Substitutions in an antibody Fv against a helix-turn-helix protein

The target is a helix-turn-helix domain-containing protein from Bacillota, and the sequence used here may be just one domain of it.

Target sequence: MDVAKKIRIMLVEENLKIIDLADRLNTSHQNISAKLKRNNFSVKEMEQIAEVLGYDLEINFTKNKK

Starting Fv: VH: EVQLQESGPGLVKPSETLSLTCTVSGFSLTTKSVSWVRQPPGKGLEWLGVMWLGGSATYNSVFKSRLTISKDNSKNQVSLKLSSVTAADTAVYYCARSGRYGYALAYWGQGTLVTVSS VL: DIVLTQSPDSLAVSLGERATINCRASESLYRAGRNSLHWFQQKPGQPPKLLIYRASNRASGIPDRFSGSGSRTDFTLTISSLQAEDVAVYYCHQTFSDVETFGGGTKVEIK

The two are predicted to dock like this:
């Protein structure tokens, strides 16, 4: 799952820049940019990003059918 | 259970600073933003600003020069300060929190009346 | 700042009849497939209560006689069969801009 791509799309949809996201989270533009390059976000980080961009985060596990 | 409760002095003198506290429970200020909204008696709702997770705020442009929103995550408190008040700042002040619906304010405190009078 | 103009300012409707409230935005509230326009009900002495979010979605616990419609700049709140407990002031609210605004309110009364 490419979370970084989803976050970039969300920023475009909200007409916000990486620096705006970083400010709302009290972190640096460089830190957010590095996480986007690595696609390395914890669930807690994804929840915080969703909050400050106005999205709901849902994570689903679907049991395989037999 | 999500709760928000506003507190502070009910009477403030003109030219002084209005100072209010929103105490929250049932959620963390590290995971949810809190907004301030006011309502002058007999009038409509006015959005004042939002306190983001990281401690920065976005303000209504009309009030930006007089308004400070801050928070203390460990005390579960969001504070509002409005300087140089006049009678026009007499209002019920609410704090509110978004729900699951992207900035839609689903949870509100009961409100506290602040009267600006000599 | 985005101005929200509500009409009418007040409305008297017989019990069981339809109430229609309009909200017009000074610019489009539509982006990325959604309209960031919400509706609130406020009864005397109470905080506002969220009714409708994103133009047309009922909030949890809201009766289905409340519905929202419209897009971009023109939005409508409809109460399909007015009941006594629906006497209140209704506000539209936009979150499209970082600086949010409310409409002036519409007072709904029983005729």

The site spans several helices and the loops beside them. It is rich in acidic residues, including Glu13, Glu14, Asp23 and Glu51, but also presents the basic Arg24 and the hydrophobic Val52 and Leu53.

Binder residues are labelled VH or VL, and residues without a chain label belong to the target. Numbering is sequential along each chain and follows no antibody scheme. All structures and binding changes described here are computed predictions, not laboratory measurements. Each mutant is made from, and compared with, the best design so far, called the working design.

1. The first mutant carries VL R31M in CDR-L1. VL Arg31 lies against Glu13 and Glu14, hydrogen-bonding to the backbone of the former and forming a salt bridge with the latter. The substitution appears detrimental to predicted binding. The mutant cannot be placed reliably on the target, so its contacts are unknown, but methionine lacks the charge and hydrogen-bond donors that presumably suit this acidic patch.

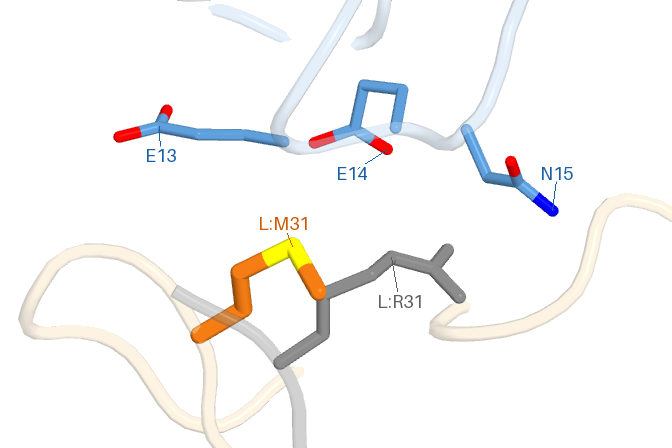
VL R31M beside target Glu13, Glu14 and Asn15, with the old side chain in gray, the new one in orange and target residues in blue. Throughout, dashed lines are the polar contacts of just the one model drawn; the text follows the consensus of the predictions, so the two can differ.

2. VH W52H and VH G54E change CDR-H2 together. VH Trp52 rests on Arg24 and Val52, while VH Gly54 makes a backbone-to-backbone hydrogen bond with Arg24. For modelled binding to the target, the pair is strongly detrimental. No dependable bound structure emerges. A smaller ring could lose packing and a glutamate could disturb the loop, but this mutant cannot separate those effects.

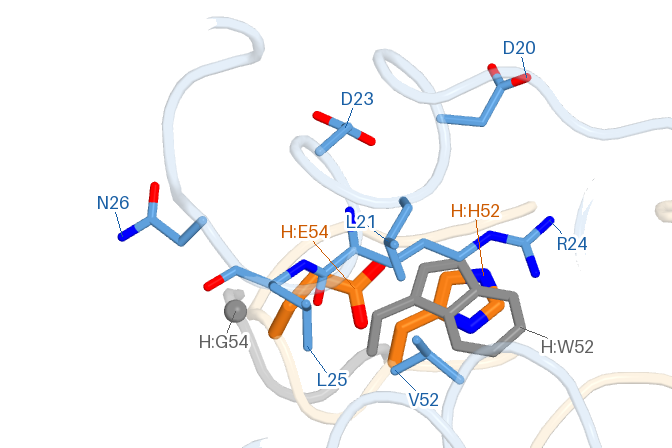
VH W52H and VH G54E, laid onto the working design's pose, near target Asp23, Arg24 and Val52.

3. VH G54E now comes alone, replacing the glycine whose backbone bonds to Arg24. Relative to the working design, predicted binding deteriorates sharply. The new contacts are uncertain, but this substitution is enough for a large loss even with VH Trp52 intact. Glutamate may crowd a close backbone approach while bringing negative charge near Asp23.

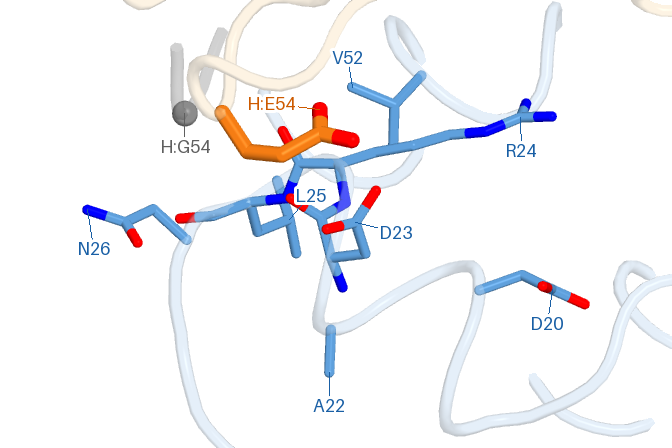
VH G54E, laid onto the working design's pose, near target Asp23, Arg24, Leu25 and Asn26.

4. This mutant combines VH G54S, at the same backbone contact with Arg24, and VL R34K in CDR-L1. VL Arg34 forms a salt bridge with Glu14 and both packs against and hydrogen-bonds to Tyr55. Carrying the pair, the Fv is expected to be a much weaker binder than the working design. Its placement is unresolved, and either substitution could be responsible: serine restricts the backbone more than glycine, and lysine keeps arginine's charge without its flat, hydrogen-bonding guanidinium group.

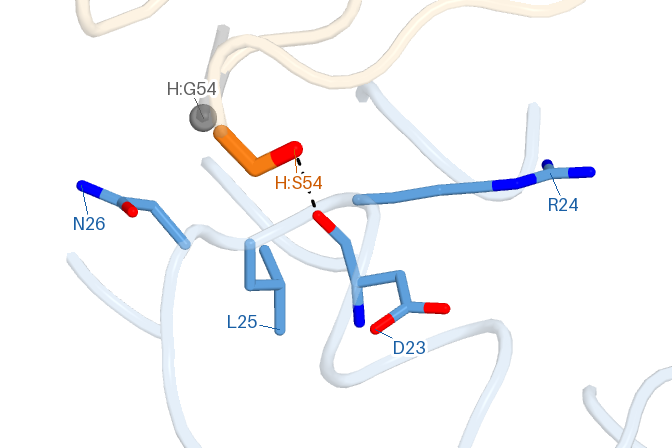
VH G54S beside target Asp23, Arg24, Leu25 and Asn26.

5. VL R31Y and VL R34D replace the CDR-L1 arginines that pair with Glu14 and also touch Glu13 and Tyr55, respectively. With both in place, the binder is predicted to underperform the working design by a wide margin. There is no trustworthy pose to inspect. A plausible cause is that the loop trades positive charge for negative while facing glutamates.

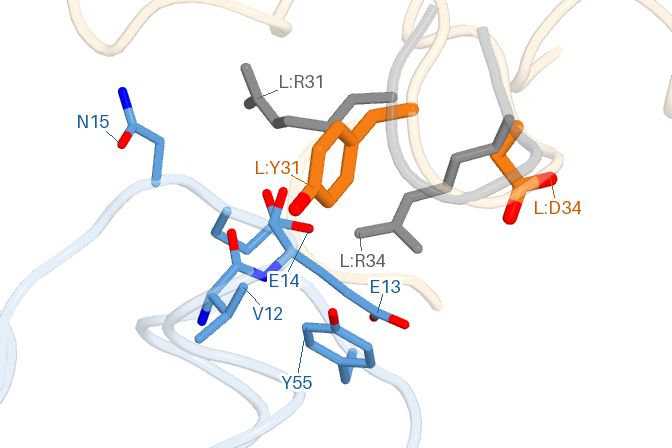
VL R31Y and VL R34D, laid onto the working design's pose, near target Glu13, Glu14 and Tyr55.

6. VH S33E alters CDR-H1, where VH Ser33 hydrogen-bonds to Glu51 through both its backbone and its hydroxyl. The substitution is predicted to make the Fv bind the target far worse. Although the mutant's contacts cannot be assigned, a carboxylate here would probably repel Glu51.

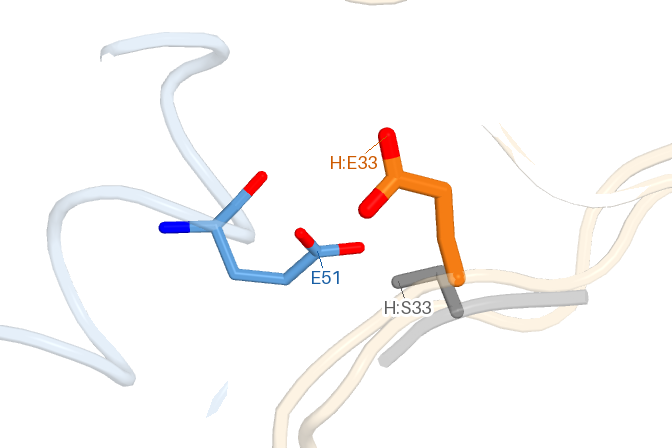
VH S33E, laid onto the working design's pose, beside target Glu51.

7. VH S33I replaces the same serine, and with it the hydroxyl that bonds to Glu51. The substitution appears beneficial to predicted binding. VH Ile33 keeps the backbone hydrogen bond and packs against Glu51. Elsewhere, VH Leu53 gains a backbone hydrogen bond with Arg24, while VH Tyr103 loses its bond to that residue. Glutamate has a nonpolar stem beneath its charged tip, and covering it may be worth more than the hydroxyl's bond. VH S33I joins the working design.

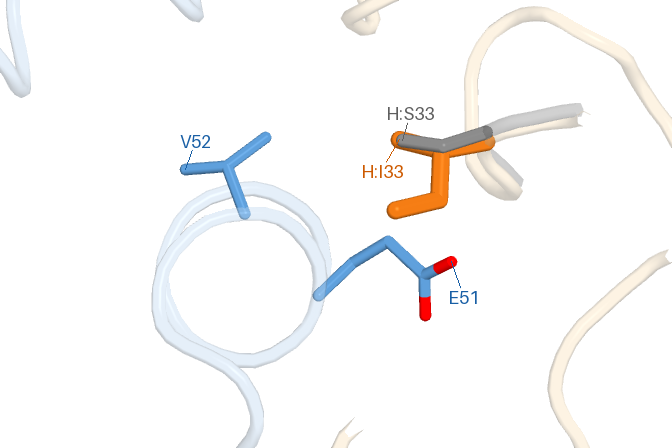
VH S33I beside target Glu51 and Val52.

8. VH Y103F removes a hydroxyl from CDR-H3. In the working design, VH Tyr103 lies against Leu53 and Gly54 of the target and hydrogen-bonds to the backbone of Val52, Leu53 and Gly54. For computed binding to the target, the substitution is beneficial. VH Phe103 gives up those bonds and extends its packing to Val52. The plain ring may settle better on this hydrophobic patch, with no hydroxyl to strip of water. VH Y103F is carried forward.

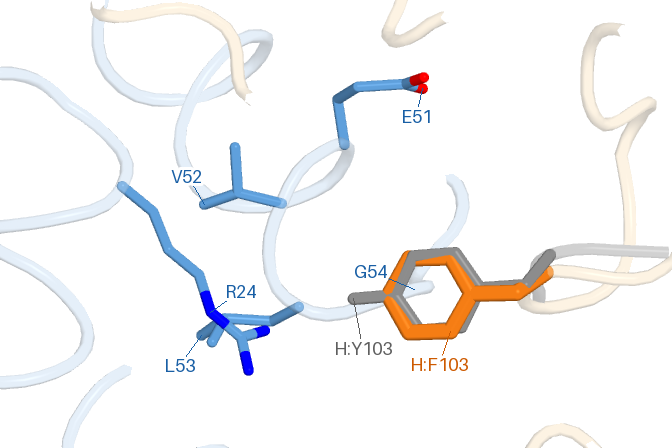
VH Y103F beside target Arg24, Val52, Leu53 and Gly54.

9. VH G102S adds a small side chain in CDR-H3, where VH Gly102 only grazes the target's Gly54. Relative to the working design, predicted binding is essentially unchanged. VH Ser102 makes the same marginal contact, so it seems to be tolerated without adding anything. The working design keeps glycine.

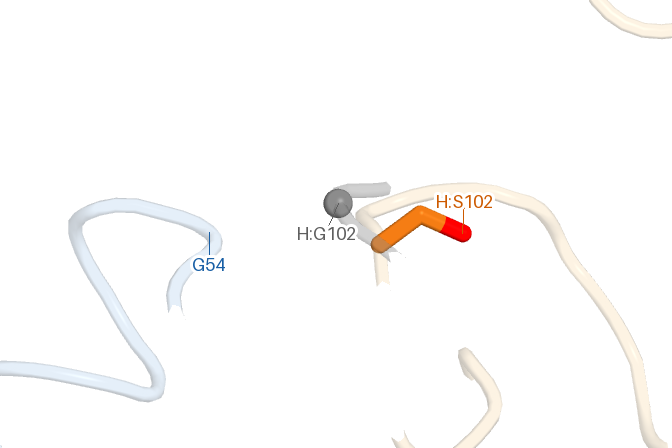
VH G102S beside target Gly54.

10. VH K32E reverses a charge in CDR-H1, where VH Lys32 lies along Glu51 and forms a salt bridge with it. Carrying this substitution, the Fv is predicted to be a far weaker binder than the working design. VH Glu32 sits close to Glu51, and VL Arg34 loses a salt bridge with Glu13. Turning an attraction into a repulsion is the likely cause.

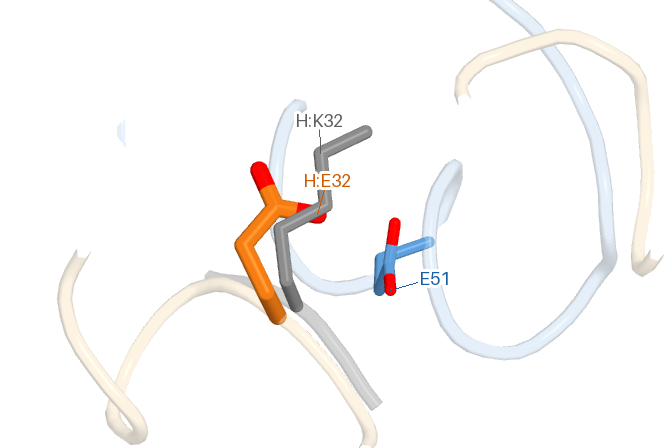
VH K32E beside target Glu51.

11. VH T31I in CDR-H1 comes with VH S98R in CDR-H3. VH Thr31 only brushes Glu47 and Glu51, and VH Ser98 now has little contact with Glu51. With both in place, the binder is predicted to outperform the working design. VH Ile31 packs against Glu47. VH Arg98 lies on Glu51 and Gly54, forms salt bridges with Glu51 and Asp56, and hydrogen-bonds to the backbone of Gly54 and Tyr55. VH Arg100 also gains packing with Asp56, while VL Arg31 loses its salt bridge with Glu14. The new arginine's reach and charge seem well suited to this acidic stretch, but neither substitution is tested alone, so the gain belongs to the pair. Both are kept.

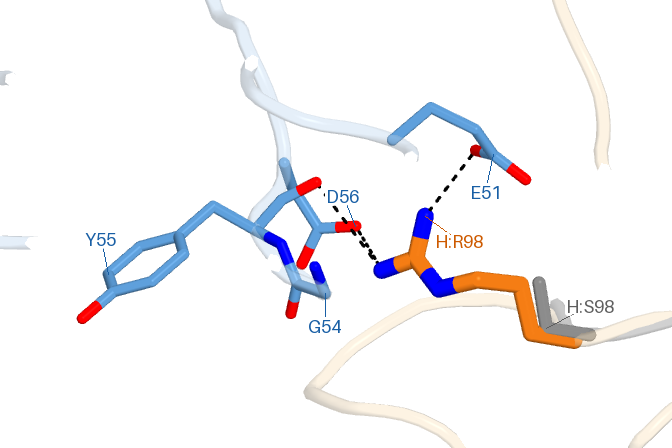
VH S98R beside target Glu51, Gly54, Tyr55 and Asp56.

12. VH W52L puts a smaller hydrophobic residue in place of the CDR-H2 tryptophan covering Arg24 and Val52. In the prediction, this makes the Fv bind the target much worse. VH Leu52 scarcely reaches Arg24. VH Leu53 and VH Ser56 lose their bonds to the backbone of Arg24 and Asp23, respectively, and VH Lys32 loses its packing on Glu51. VH Ile31 gains contact with Lys44 and VL Arg31 pairs with Glu14 again, without making up the loss. The broad indole ring probably supports the surrounding loop as well as covering the target.

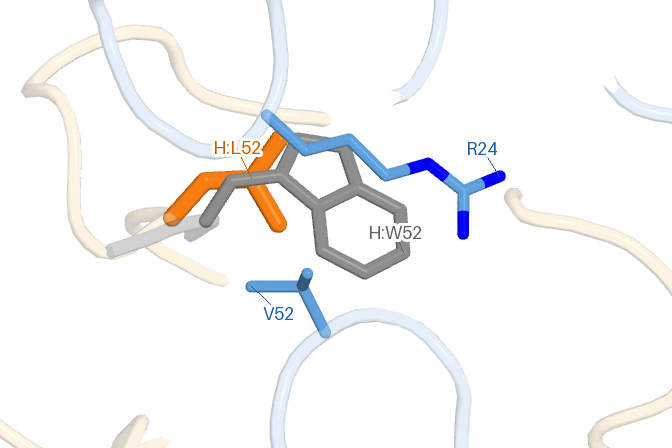
VH W52L beside target Arg24 and Val52.

13. VL R31F places an aromatic ring in CDR-L1. VL Arg31 currently touches Glu13, Glu14 and Asn15 and hydrogen-bonds to the Glu13 backbone. The substitution appears highly detrimental to modelled binding, and no reliable pose results. As with methionine, a nonpolar side chain seems a poor match for this polar patch, even though the arginine it replaces no longer forms a salt bridge with Glu14.

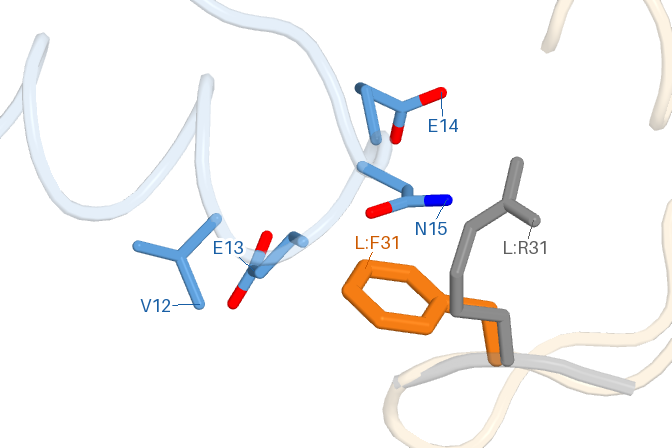
VL R31F, laid onto the working design's pose, near target Glu13, Glu14 and Asn15.

14. VH G54S is paired with VL R31L, changing the glycine bonded to Arg24 and the arginine lying against Glu13, Glu14 and Asn15. For predicted binding to the target, the combination is severely detrimental. The bound arrangement is uncertain, and the loss cannot be divided between the substitutions, although single mutants suggest that both positions are sensitive.

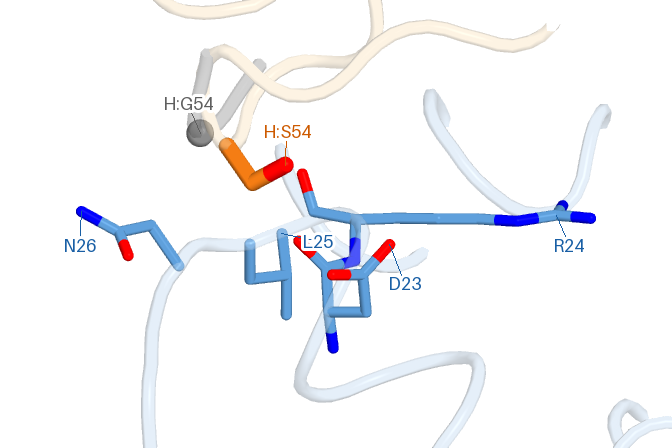
VH G54S, laid onto the working design's pose, near target Asp23, Arg24, Leu25 and Asn26.

15. VH G102Q returns to CDR-H3, where VH Gly102 now makes a backbone-to-backbone hydrogen bond with the target's Gly54. Relative to the working design, computed binding deteriorates greatly. VH Gln102 packs against Gly54 and Tyr55, but the backbone bond is gone. VH Ile31 also loses its packing on Glu47, as do VH Lys32 and VH Arg98 on Glu51. Since serine is tolerated in an earlier working design, the longer side chain may be pushing the binder out of position.

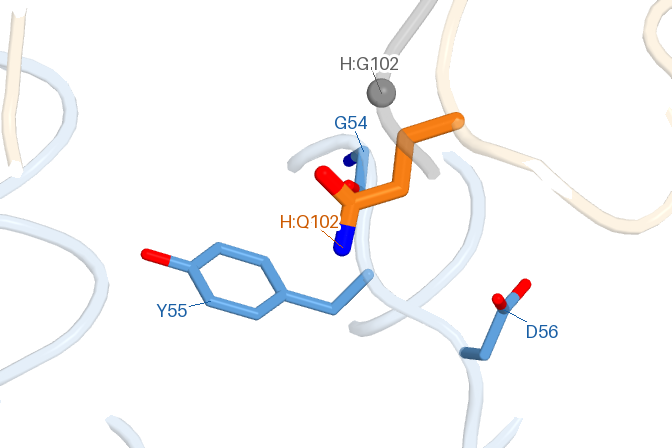
VH G102Q beside target Gly54, Tyr55 and Asp56.

16. VH I33G removes the side chain of VH Ile33, which packs against Glu51 while its backbone bonds to the same residue. The substitution is expected to make the Fv bind far worse. VH Gly33 retains the backbone bond but loses the packing. Also lost are the contact of VH Ile31 with Glu47 and hydrogen bonds from VH Leu53 to Arg24 and from VH Ser56 to Asp23. Isoleucine's bulk probably helps seat both CDR-H1 and CDR-H2.

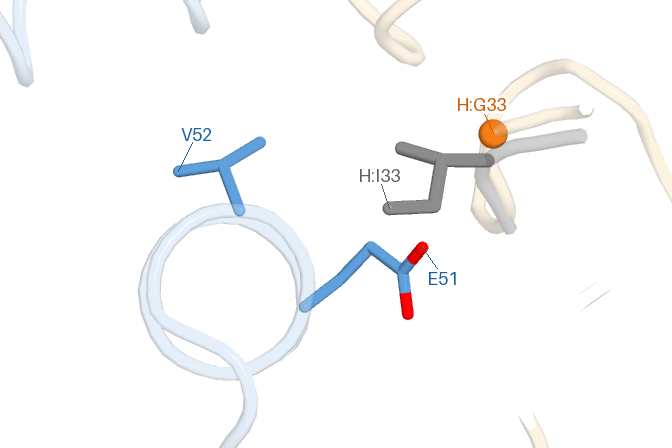
VH I33G beside target Glu51 and Val52.

17. VH G102K accompanies VL D98F in CDR-L3. VH Gly102 bonds to the backbone of the target's Gly54, and VL Asp98 forms a salt bridge with Arg24. With both in place, the binder is predicted to fall far short of the working design. VH Lys102 pairs with Glu51 and touches Asp56, while VL Phe98 packs against Glu14, Leu16, Arg24 and Leu53. VH Arg98 gains a bond to the Glu51 backbone, and VL Arg31 regains its bridge to Glu14. These gains apparently cannot offset losing the original bond and salt bridge, along with the same VH packing on Glu47 and Glu51 that VH G102Q disrupts. Each substitution's share is unknown.

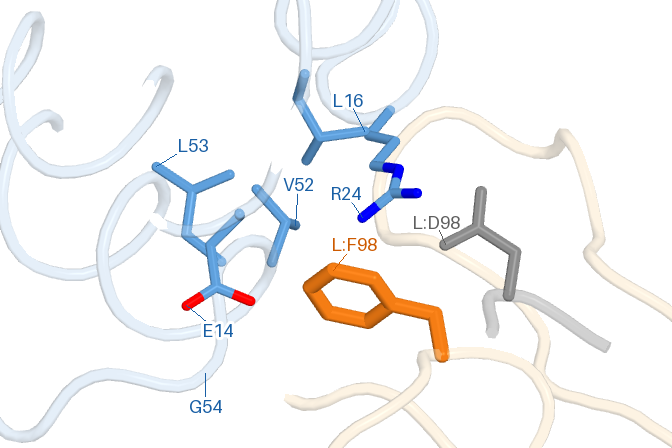
VL D98F beside target Glu14, Leu16, Arg24 and Leu53.

18. VH G54R puts a long, basic side chain where CDR-H2 bonds to the Arg24 backbone. The substitution is predicted to make the Fv bind the target worse. VH Arg54 touches Leu25 and hydrogen-bonds to Asn26 and Gln48, but neither it nor VH Leu53 retains a backbone bond with Arg24. VH Ser56 also loses a bond to Asp23, and VH Arg98 its packing on Glu51. A side chain here probably displaces the loop, with arginine's new contacts or positive charge perhaps explaining why it costs less than glutamate.

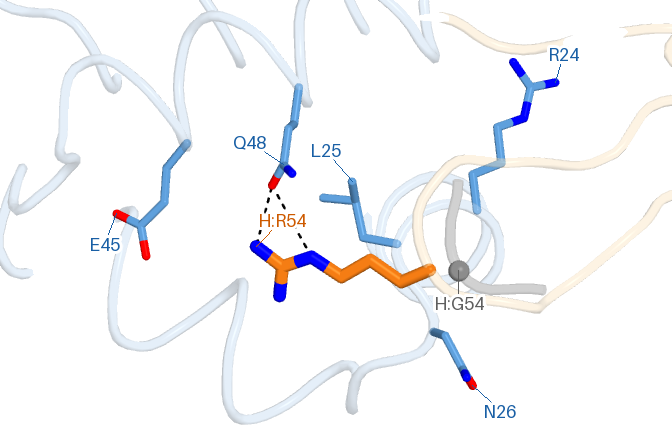
VH G54R beside target Arg24, Leu25, Asn26 and Gln48.

The best design overall is mutant 11, which carries VH T31I, S33I, S98R and Y103F with an unchanged VL. It is predicted to bind far better than the starting Fv, and its interface is modelled with confidence.

Final Fv: VH: EVQLQESGPGLVKPSETLSLTCTVSGFSLTIKIVSWVRQPPGKGLEWLGVMWLGGSATYNSVFKSRLTISKDNSKNQVSLKLSSVTAADTAVYYCARRGRYGFALAYWGQGTLVTVSS VL: DIVLTQSPDSLAVSLGERATINCRASESLYRAGRNSLHWFQQKPGQPPKLLIYRASNRASGIPDRFSGSGSRTDFTLTISSLQAEDVAVYYCHQTFSDVETFGGGTKVEIK

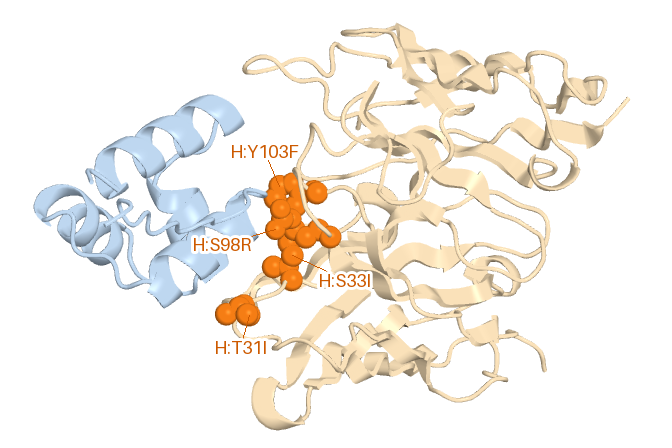
The whole final complex, with the target in pale blue, the binder in pale orange and side chains that differ from the start as orange spheres.

The predictions favor a binder that surrounds Glu51 with positive charge and nonpolar packing. VH Lys32 supplies a salt bridge and VH Ile33 a branched hydrophobic side chain, while VH Arg98 reaches across to Asp56 and VH Ile31 covers Glu47, these last two being supported only as a pair. Around Arg24, Val52 and Leu53, aromatic surface is preferred: the large ring of VH Trp52 and the hydroxyl-free ring of VH Phe103. At Glu13 and Glu14, the predictions favor VL Arg31. They are also consistent with keeping VL Arg34 there and VL Asp98 opposite Arg24, though those positions are changed only in combinations.

Where the backbones meet, the predictions favor small residues: glycine at VH 54 and at VH 102, where serine is tolerated in the one setting tried. They argue against long side chains at those positions, acidic residues beside Glu51, nonpolar replacements for VL Arg31, and trimming VH Ile33 or VH Trp52. On this target, new side-chain contacts tend not to improve predicted binding when they come at the expense of backbone-to-backbone hydrogen bonds and the packing around them.